# Mutating a nanobody against dihydroneopterin aldolase

The target was dihydroneopterin aldolase from Alphaproteobacteria.

Target sequence: MKIIKFQKKKSYNYKRKVFVRNLVLKISVGIHAFEKKKKQRVRFNIDIVLDPDVFPENNNLNSIVNYEAVIKNIRNITKKKHFPLLETLAEEIFLKLFREIKIKKIKLSIEKLDIIKNTSSVGIEIEKSKSNEYSKR

Starting nanobody, numbered sequentially rather than by an antibody scheme: EVQLVESGGGLVQPGRSLTLSCAASGSISSINAMGWYRQAPGKQRELVAAIDSGSTLYADSVKGRFTISRDNAKNSIYLQMNSLRPEDTALYYCARLNPDVGAADYWGQGTQVTVSS

The predicted pose of the binder on its target:
């Protein structure tokens, strides 16, 4: 019996989000004196929304948009130096990711897990988008 | 209510110097951690320098040229900018830092620095 009817699931629906949830690294961050001497646990959450004009059926291999590339970039950035502020760490991550791929929007959360007793974390969340001057039609 | 007031911006030629000032008033009772940020046209705001009770920090792009300092009696911080370059052109903001979070939690209005021939 044949007939595998072709599924209509070859959709043009490619609005993709790449994400990493709860990546925990021990890294060198902070402006307190004790933070400059000792690495601490920091948790990353990142959501990346791709430019809607990027079509996945062309070439979708070896892209910084996959989660493995995102994790690799975060690991490399956090190893390079002490970051006095979570904001400056966030900015370096944004600069790297926005430079190398066509990304529409990034939401990034960076949390210190051990800095304030009786909290699960304290940190920042920053969302950045590319310019919207061309957001017509 | 806390207020941060920057001053000292202006137009200067490359290679010259400029000093920015930031006076804090209102309910800022602890000026333990403060910073200078800048935002150039078409770029994101970036930390330039930070100072807390024990140390100073600088962006790599300004290290050796800029010096942050504080005067606790005047509740003020300063940014001495030497050997200015066109790429230092930006709106410069004073900010209060939350040292636990490592982020600015209050901003001044900014003062424009333009480095141009």
């Amino acid at each position: 019996m044949k007939i595998i009817k072709f599924q209509k699931k070859k959709s043009y629906n490619y609005k993709r989000k790449v994400f990493v949830r709860n990546l925990v690294l021990k890294i060198s961050v902070g402006i307190h004196a004790f933070e400059k001497k000792k690495k601490q646990r920091v948790r990353f959450n990142i959501d990346i929304v791709l430019d809607p004009d990027v079509f996945p059926e062309n070439n979708n291999l070896n892209s910084i948009v996959n989660y493995e590339a995102v994790i690799k970039n975060i690991r490399n950035i956090t190893k390079k130096k002490h970051f006095p502020l979570l904001e400056t760490l966030a900015e370096e991550i944004f600069l790297k990711l926005f430079r190398e791929i066509k990304i529409k929007k990034i939401k990034l959360s960076i949390e210190k897990l051990d800095i304030i007793k009786n909290t699960s974390s304290v940190g920042i969340e920053i969302e950045k988008s590319k310019s919207n001057e061309y957001s017509k039609r | 209510e806390v207020q941060l007031v920057e001053s000292g911006g202006g137009l200067v030629q490359p290679g010259r110097s400029l000093t920015l000032s930031c006076a804090a008033s209102g309910s800022i009772s602890s000026i333990n951690a403060m910073g200078w940020y800048r935002q150039a046209p078409g770029k994101q705001r970036e930390l330039v320098a930070a100072i807390d009770s024990g140390s100073t920090l600088y962006a790599d792009s300004v290290k050796g040229r800029f010096t942050i300092s504080r005067d606790n009696a005047k509740n003020s911080i300063y940014l001495q900018m030497n050997s200015l370059r066109p790429e230092d052109t930006a709106l410069y903001y004073c900010a209060r830092l939350n040292p636990d979070v490592g982020a600015a939690d209050y901003w001044g209005q900014g003062t424009q620095v333009t480095v141009s021939s």

Every structure and binding outcome here came from computational prediction, not measurement.

## Asp100 to Lys

Asp100, in the nanobody's CDR3 loop, hydrogen-bonded to the target's His32, made a backbone hydrogen bond to Lys112 and rested against Ile116. In the Lys mutant, the predicted interaction with the target was greatly weakened.

No reliable bound structure emerged, and the starting design remained the template. A long, positive side chain probably suited this site poorly, especially beside the target's own Lys112.

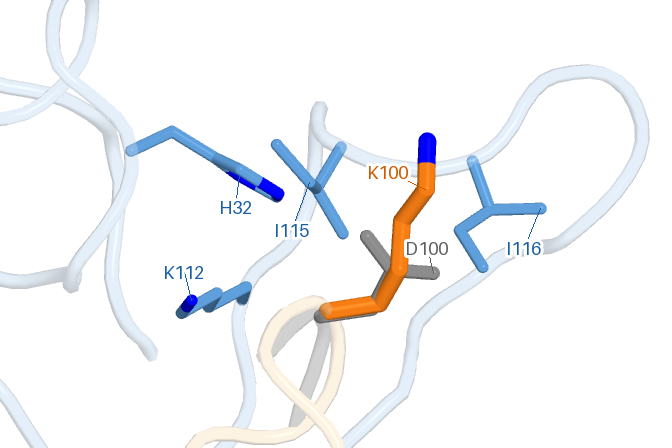
Asp100 to Lys, with the old side chain in gray, the new one in orange, and target residues His32, Lys112, Ile115 and Ile116 in blue. Throughout, dashed lines are the polar contacts of just the one model drawn; the text follows the consensus of the predictions, so the two can differ.

## Ala104 to Tyr

Ala104, also in CDR3, made a backbone hydrogen bond to the target's Glu87. Given a tyrosine here, the nanobody was predicted to bind far less strongly.

The mutant could not be placed on the target with confidence and was dropped. Tyrosine offers the same backbone groups as alanine, so the likelier problem was finding room for its ring.

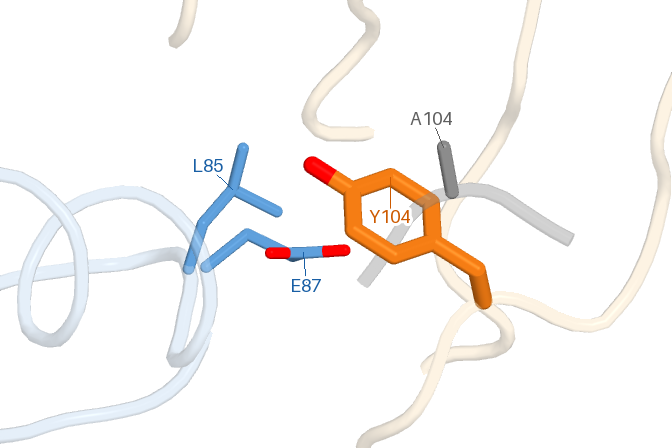
Ala104 to Tyr, with target residues Leu85 and Glu87.

## Leu97 to Ile

Leu97 in CDR3 lay against the target's Leu85. Relative to the template, mutating it to Ile strengthened the modelled association.

Ile97 touched the same leucine, so the contacts alone did not explain the gain. Isoleucine is similarly hydrophobic but branches closer to the backbone, which may have improved the fit or steadied the loop. This mutant became the template.

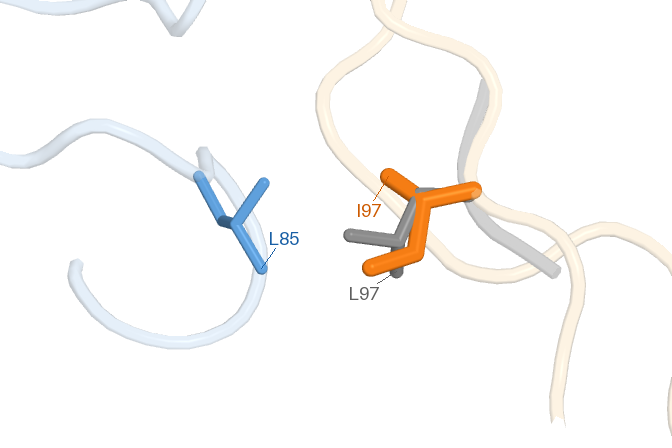
Leu97 to Ile, beside the target's Leu85.

## Asp100 to Glu

This mutation kept the negative charge of Asp100, the partner of the target's His32, Lys112 and Ile116, and lengthened the side chain by one carbon. As a result, predicted affinity fell sharply.

There was no dependable model of the complex, and Asp100 stayed. Charge alone was apparently not enough: the hydrogen bond to His32 may have depended on aspartate's exact reach.

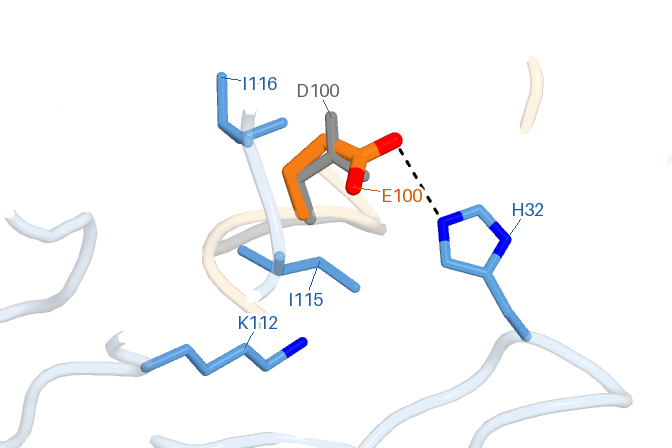
Asp100 to Glu, among target residues His32, Lys112, Ile115 and Ile116.

## Ile97 to Pro

The template's Ile97, in contact with the target's Leu85, was changed to proline. The computed verdict was strongly detrimental.

The binding mode became uncertain, and the mutation was discarded. Proline restricts the backbone and lacks an amide hydrogen, so it may have distorted the base of CDR3 while offering Leu85 less hydrophobic surface.

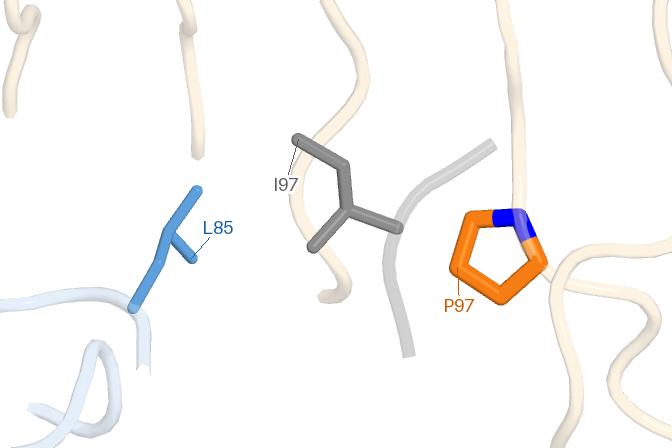
Ile97 to Pro, overlaid on the template's pose beside the target's Leu85.

## Ile97 to Tyr

Tyrosine put an aromatic ring where Ile97 had met the target's Leu85. With this mutation, the nanobody appeared to bind much less tightly in the prediction.

No convincing complex was found, so Ile97 was retained. The site seemed to prefer a medium-sized aliphatic side chain to a bulky ring with a polar tip.

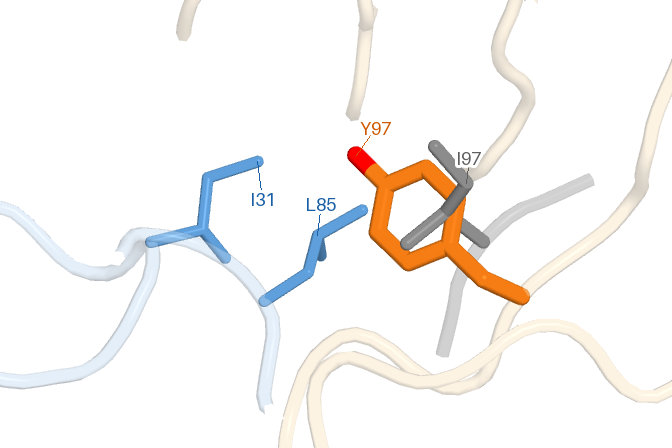
Ile97 to Tyr, with target residues Ile31 and Leu85.

## Val101 to Asn

Val101 in CDR3 sat against Gly123, on a strand of the target. In the Asn mutant, the computed interaction was severely weakened.

Its contacts could not be assigned reliably, and the template stood. Glycine leaves a strand's backbone open to close packing, and a polar amide was probably a poor substitute for valine's methyl groups on that surface.

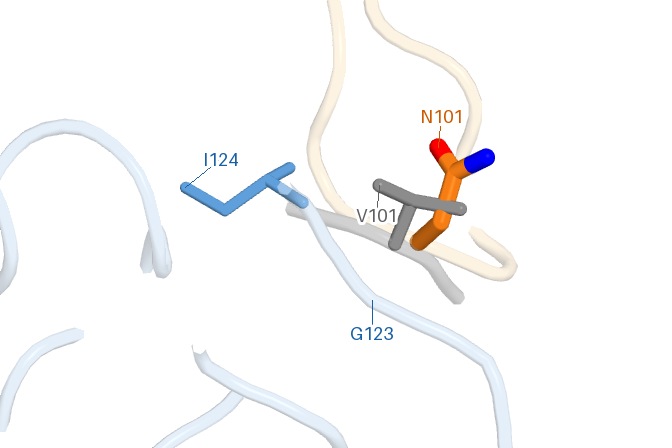
Val101 to Asn, overlaid on the template's pose near target residues Gly123 and Ile124.

## Asp100 to Thr

Threonine offered a neutral hydroxyl in place of the Asp100 carboxylate, which hydrogen-bonded to the target's His32. Mutated this way, the nanobody was expected to bind far less strongly.

The prediction gave no trustworthy arrangement of the two proteins, and Asp100 was kept. Threonine can form hydrogen bonds, but it presumably lacked the geometry or charge that suited the space between His32 and Lys112.

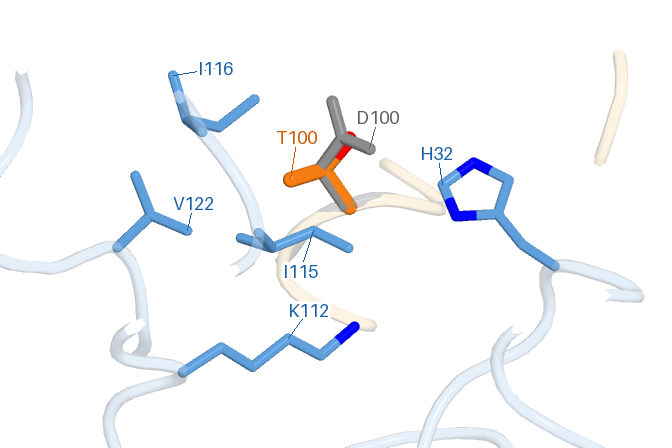
Asp100 to Thr, with target residues His32, Lys112, Ile115, Ile116 and Val122.

## Pro99 to Trp

In the template, Pro99 of CDR3 leaned on the target's His32. Replacing it with tryptophan weakened the predicted association.

Trp99 touched both Ile31 and His32, and the nanobody's Val101 gained a contact with the target's Val122. However, the backbone hydrogen bond between the nanobody's Gly102 and the target's Glu87 disappeared. The large ring, or the loss of proline's rigidity, may have shifted the loop at a cost the extra packing could not repay. Pro99 stayed.

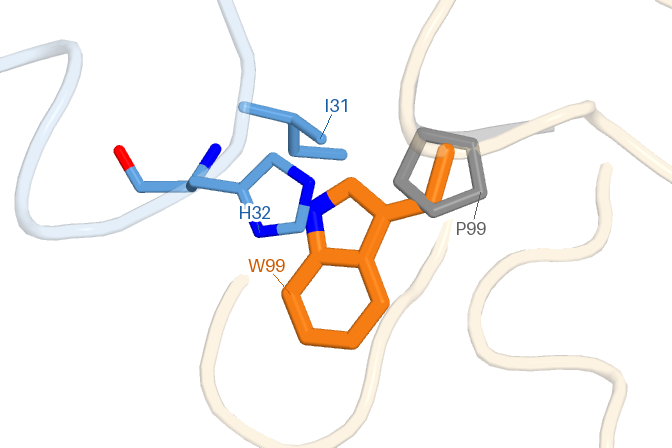
Pro99 to Trp, beside target residues Ile31 and His32.

## Ala103 to Gly

Ala103 in CDR3 rested against the target's Glu87, and mutation to glycine removed only its methyl group. As a result, computed affinity dropped steeply.

The mutant had no well-defined position on the target and was set aside. Losing the methyl may have both removed useful packing and, next to the nanobody's Gly102, made the loop too flexible.

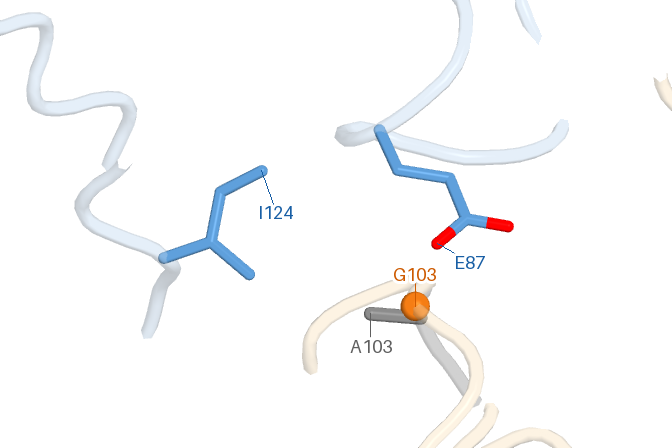
Ala103 to Gly, with target residues Glu87 and Ile124.

## Ser55 to Asp

Ser55, in CDR2, hydrogen-bonded to Lys36 on a helix of the target. The prediction judged its mutation to aspartate essentially inconsequential.

Asp55 formed a salt bridge with the same lysine. Charged groups must shed some water to pair up, which may explain why the bridge brought no clear advantage over the hydrogen bond. The template kept Ser55.

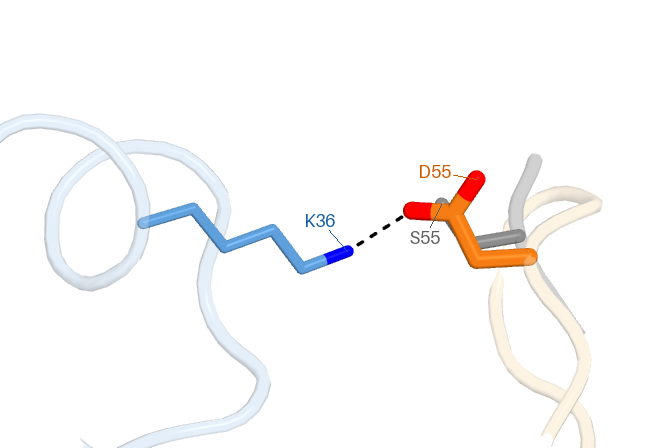
Ser55 to Asp, beside the target's Lys36.

## Asp100 to Ala

Alanine cut Asp100 back to a methyl group at its site among the target's His32, Lys112 and Ile116. With this mutation, the modelled nanobody appeared to bind far less tightly.

No credible complex resulted, and the template was unchanged. Alanine is unlikely to cause crowding, so the loss pointed to the carboxylate itself. Together with Lys, Glu and Thr, it suggested that both aspartate's charge and its length mattered.

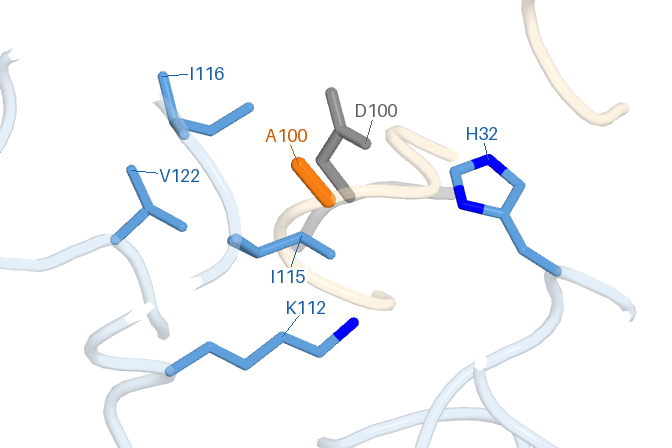
Asp100 to Ala, among target residues His32, Lys112, Ile115, Ile116 and Val122.

## Leu57 to Trp

Leu57 in CDR2 touched Pro84, in a loop of the target. In the Trp mutant, the predicted interaction was strengthened.

Trp57 still lay against Pro84, and two backbone hydrogen bonds appeared elsewhere, from the nanobody's Thr56 and Pro99 to the target's Lys36 and Lys112, respectively. Aromatic faces pair well with proline rings, and the broad indole may have seated the whole nanobody better. Trp57 joined Ile97 in the template.

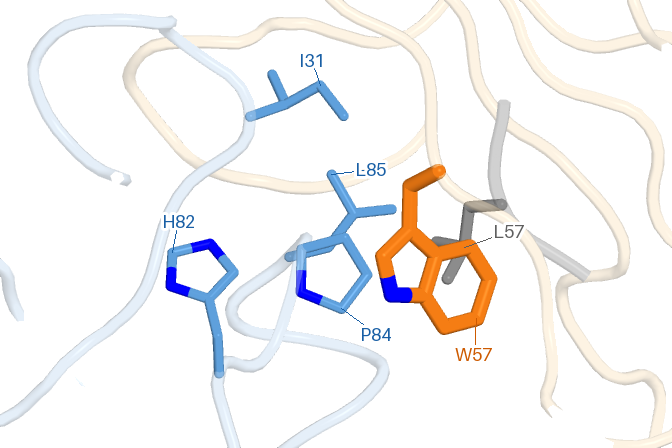
Leu57 to Trp, with target residues Ile31, His82, Pro84 and Leu85.

## Trp57 to Met

Methionine put a flexible chain where the Trp57 ring had met the target's Pro84. So mutated, the nanobody was predicted to bind less strongly.

Met57 reached both Pro84 and Lys36, but the neighboring Thr56 lost its backbone hydrogen bond to that target lysine. As with leucine, a nonaromatic side chain seemed less able to hold CDR2 in place. Trp57 was retained.

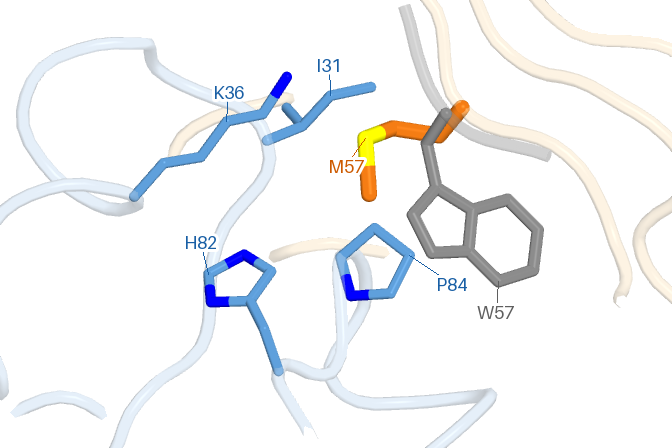
Trp57 to Met, with target residues Ile31, Lys36, His82 and Pro84.

## Thr56 to Val

Thr56 in CDR2 made a backbone hydrogen bond to the target's Lys36, and valine swapped its hydroxyl for a methyl. Relative to the template, this left the computed association about the same.

Val56 made the same bond. Because it ran through the backbone, the hydroxyl was probably dispensable. The mutation was not carried forward.

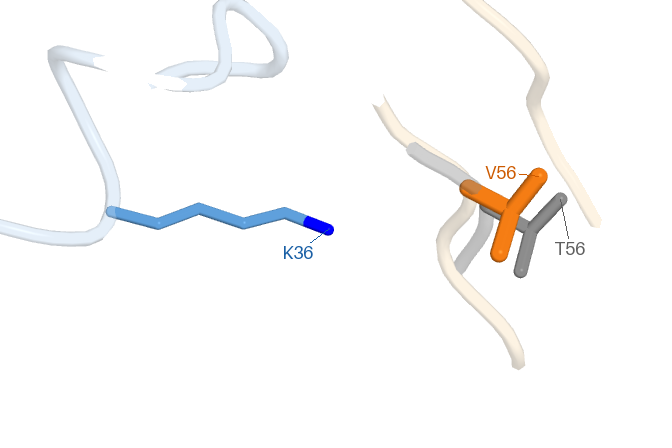
Thr56 to Val, near the target's Lys36.

## Gly102 to Leu

The backbone of Gly102 in CDR3 hydrogen-bonded to the backbone of Leu86 and Glu87, at the start of a target helix. When it was mutated to leucine, predicted affinity decreased drastically.

The complex could no longer be modelled with confidence, and Gly102 stayed. Such a close approach between backbones probably left no room for leucine, and the loop may also have needed a bend that glycine adopts most easily.

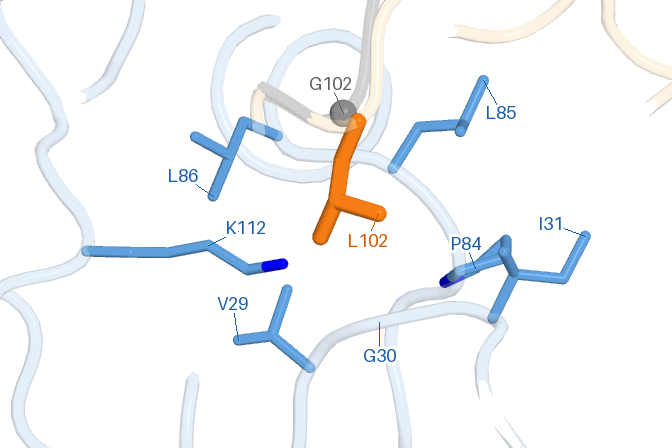
Gly102 to Leu, with target residues including Ile31, Pro84, Leu85, Leu86 and Lys112.

## Val101 to Thr

Threonine kept the branched shape of Val101, which rested on the target's Gly123, but turned one methyl into a hydroxyl. The predicted effect was highly detrimental.

No reliable binding mode remained, and the mutant was dropped. With shape nearly unchanged, polarity was the likely cause, in agreement with the Asn mutant. Exchanging these same two residues had made little difference at position 56.

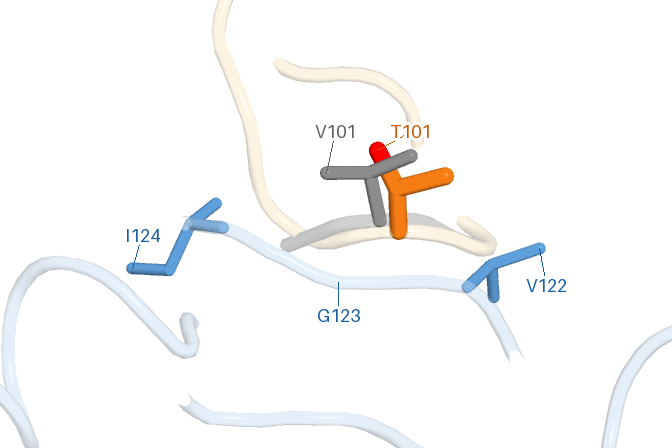
Val101 to Thr, with target residues Val122, Gly123 and Ile124.

## Asp52 to Ala

Asp52 in CDR2 lay against the target's hydrophobic Ile31. With alanine in its place, the nanobody appeared to bind more tightly in the model.

Ala52 kept the contact with Ile31. Holding a carboxylate against a nonpolar side chain is costly, and a methyl group probably provided the packing without that penalty. The mutation was kept.

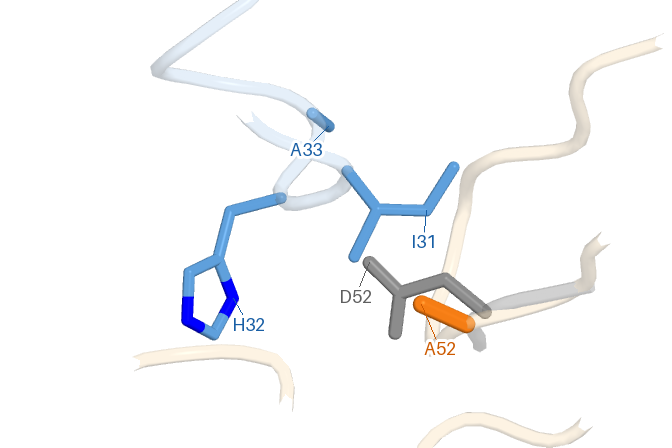
Asp52 to Ala, beside target residues Ile31, His32 and Ala33.

## Asp52 to Ala, Leu57 to Trp and Leu97 to Ile together

The best design overall carried these three mutations. It ranked far above the starting nanobody in predicted binding, and its interface was modelled with confidence.

Final sequence: EVQLVESGGGLVQPGRSLTLSCAASGSISSINAMGWYRQAPGKQRELVAAIASGSTWYADSVKGRFTISRDNAKNSIYLQMNSLRPEDTALYYCARINPDVGAADYWGQGTQVTVSS

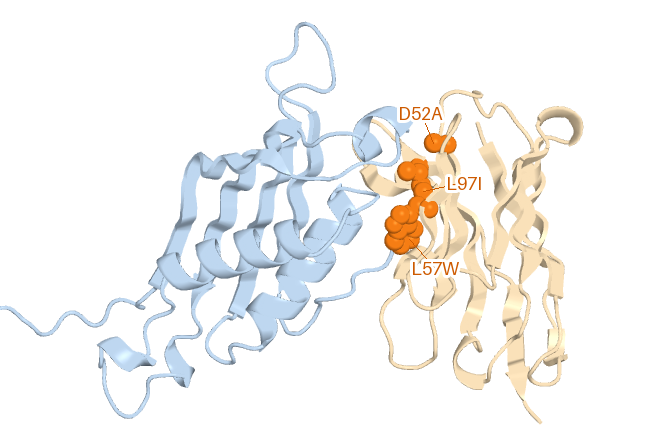
The whole final complex, with the target in pale blue, the nanobody in pale orange, and its Ala52, Trp57 and Ile97 side chains as orange spheres.

## What this target wants from a binder

The predictions favored a closely fitted CDR3. That meant aspartate at 100, facing the target's His32 and Lys112, and glycine at 102, meeting the backbone of its Leu86 and Glu87. Around them, they favored a branched aliphatic isoleucine at 97, proline at 99 and small alanines at 103 and 104. Nonpolar valine was preferred at 101, although its contact with the target's Gly123 was not seen in the final model.

In CDR2, they favored a small nonpolar residue at 52 against the target's Ile31 and a broad aromatic ring at 57 against its Pro84. Near the target's Lys36 there was more freedom, with Ser or Asp serving at 55 and Thr or Val at 56. In the framework, Tyr37 hydrogen-bonded to the target's Glu87, and Leu47 touched its Pro84, Leu85 and Thr88, but neither was mutated.

The changes to avoid, by these predictions, were replacing Asp100 even with glutamate, putting proline or tyrosine at 97, making 101 polar, trimming 103 to glycine, and adding bulk at 99, 102 or 104. Extra contacts did not guarantee improvement: Trp99 and Met57 each reached more of the target, yet both mutants lost a backbone hydrogen bond and ranked lower.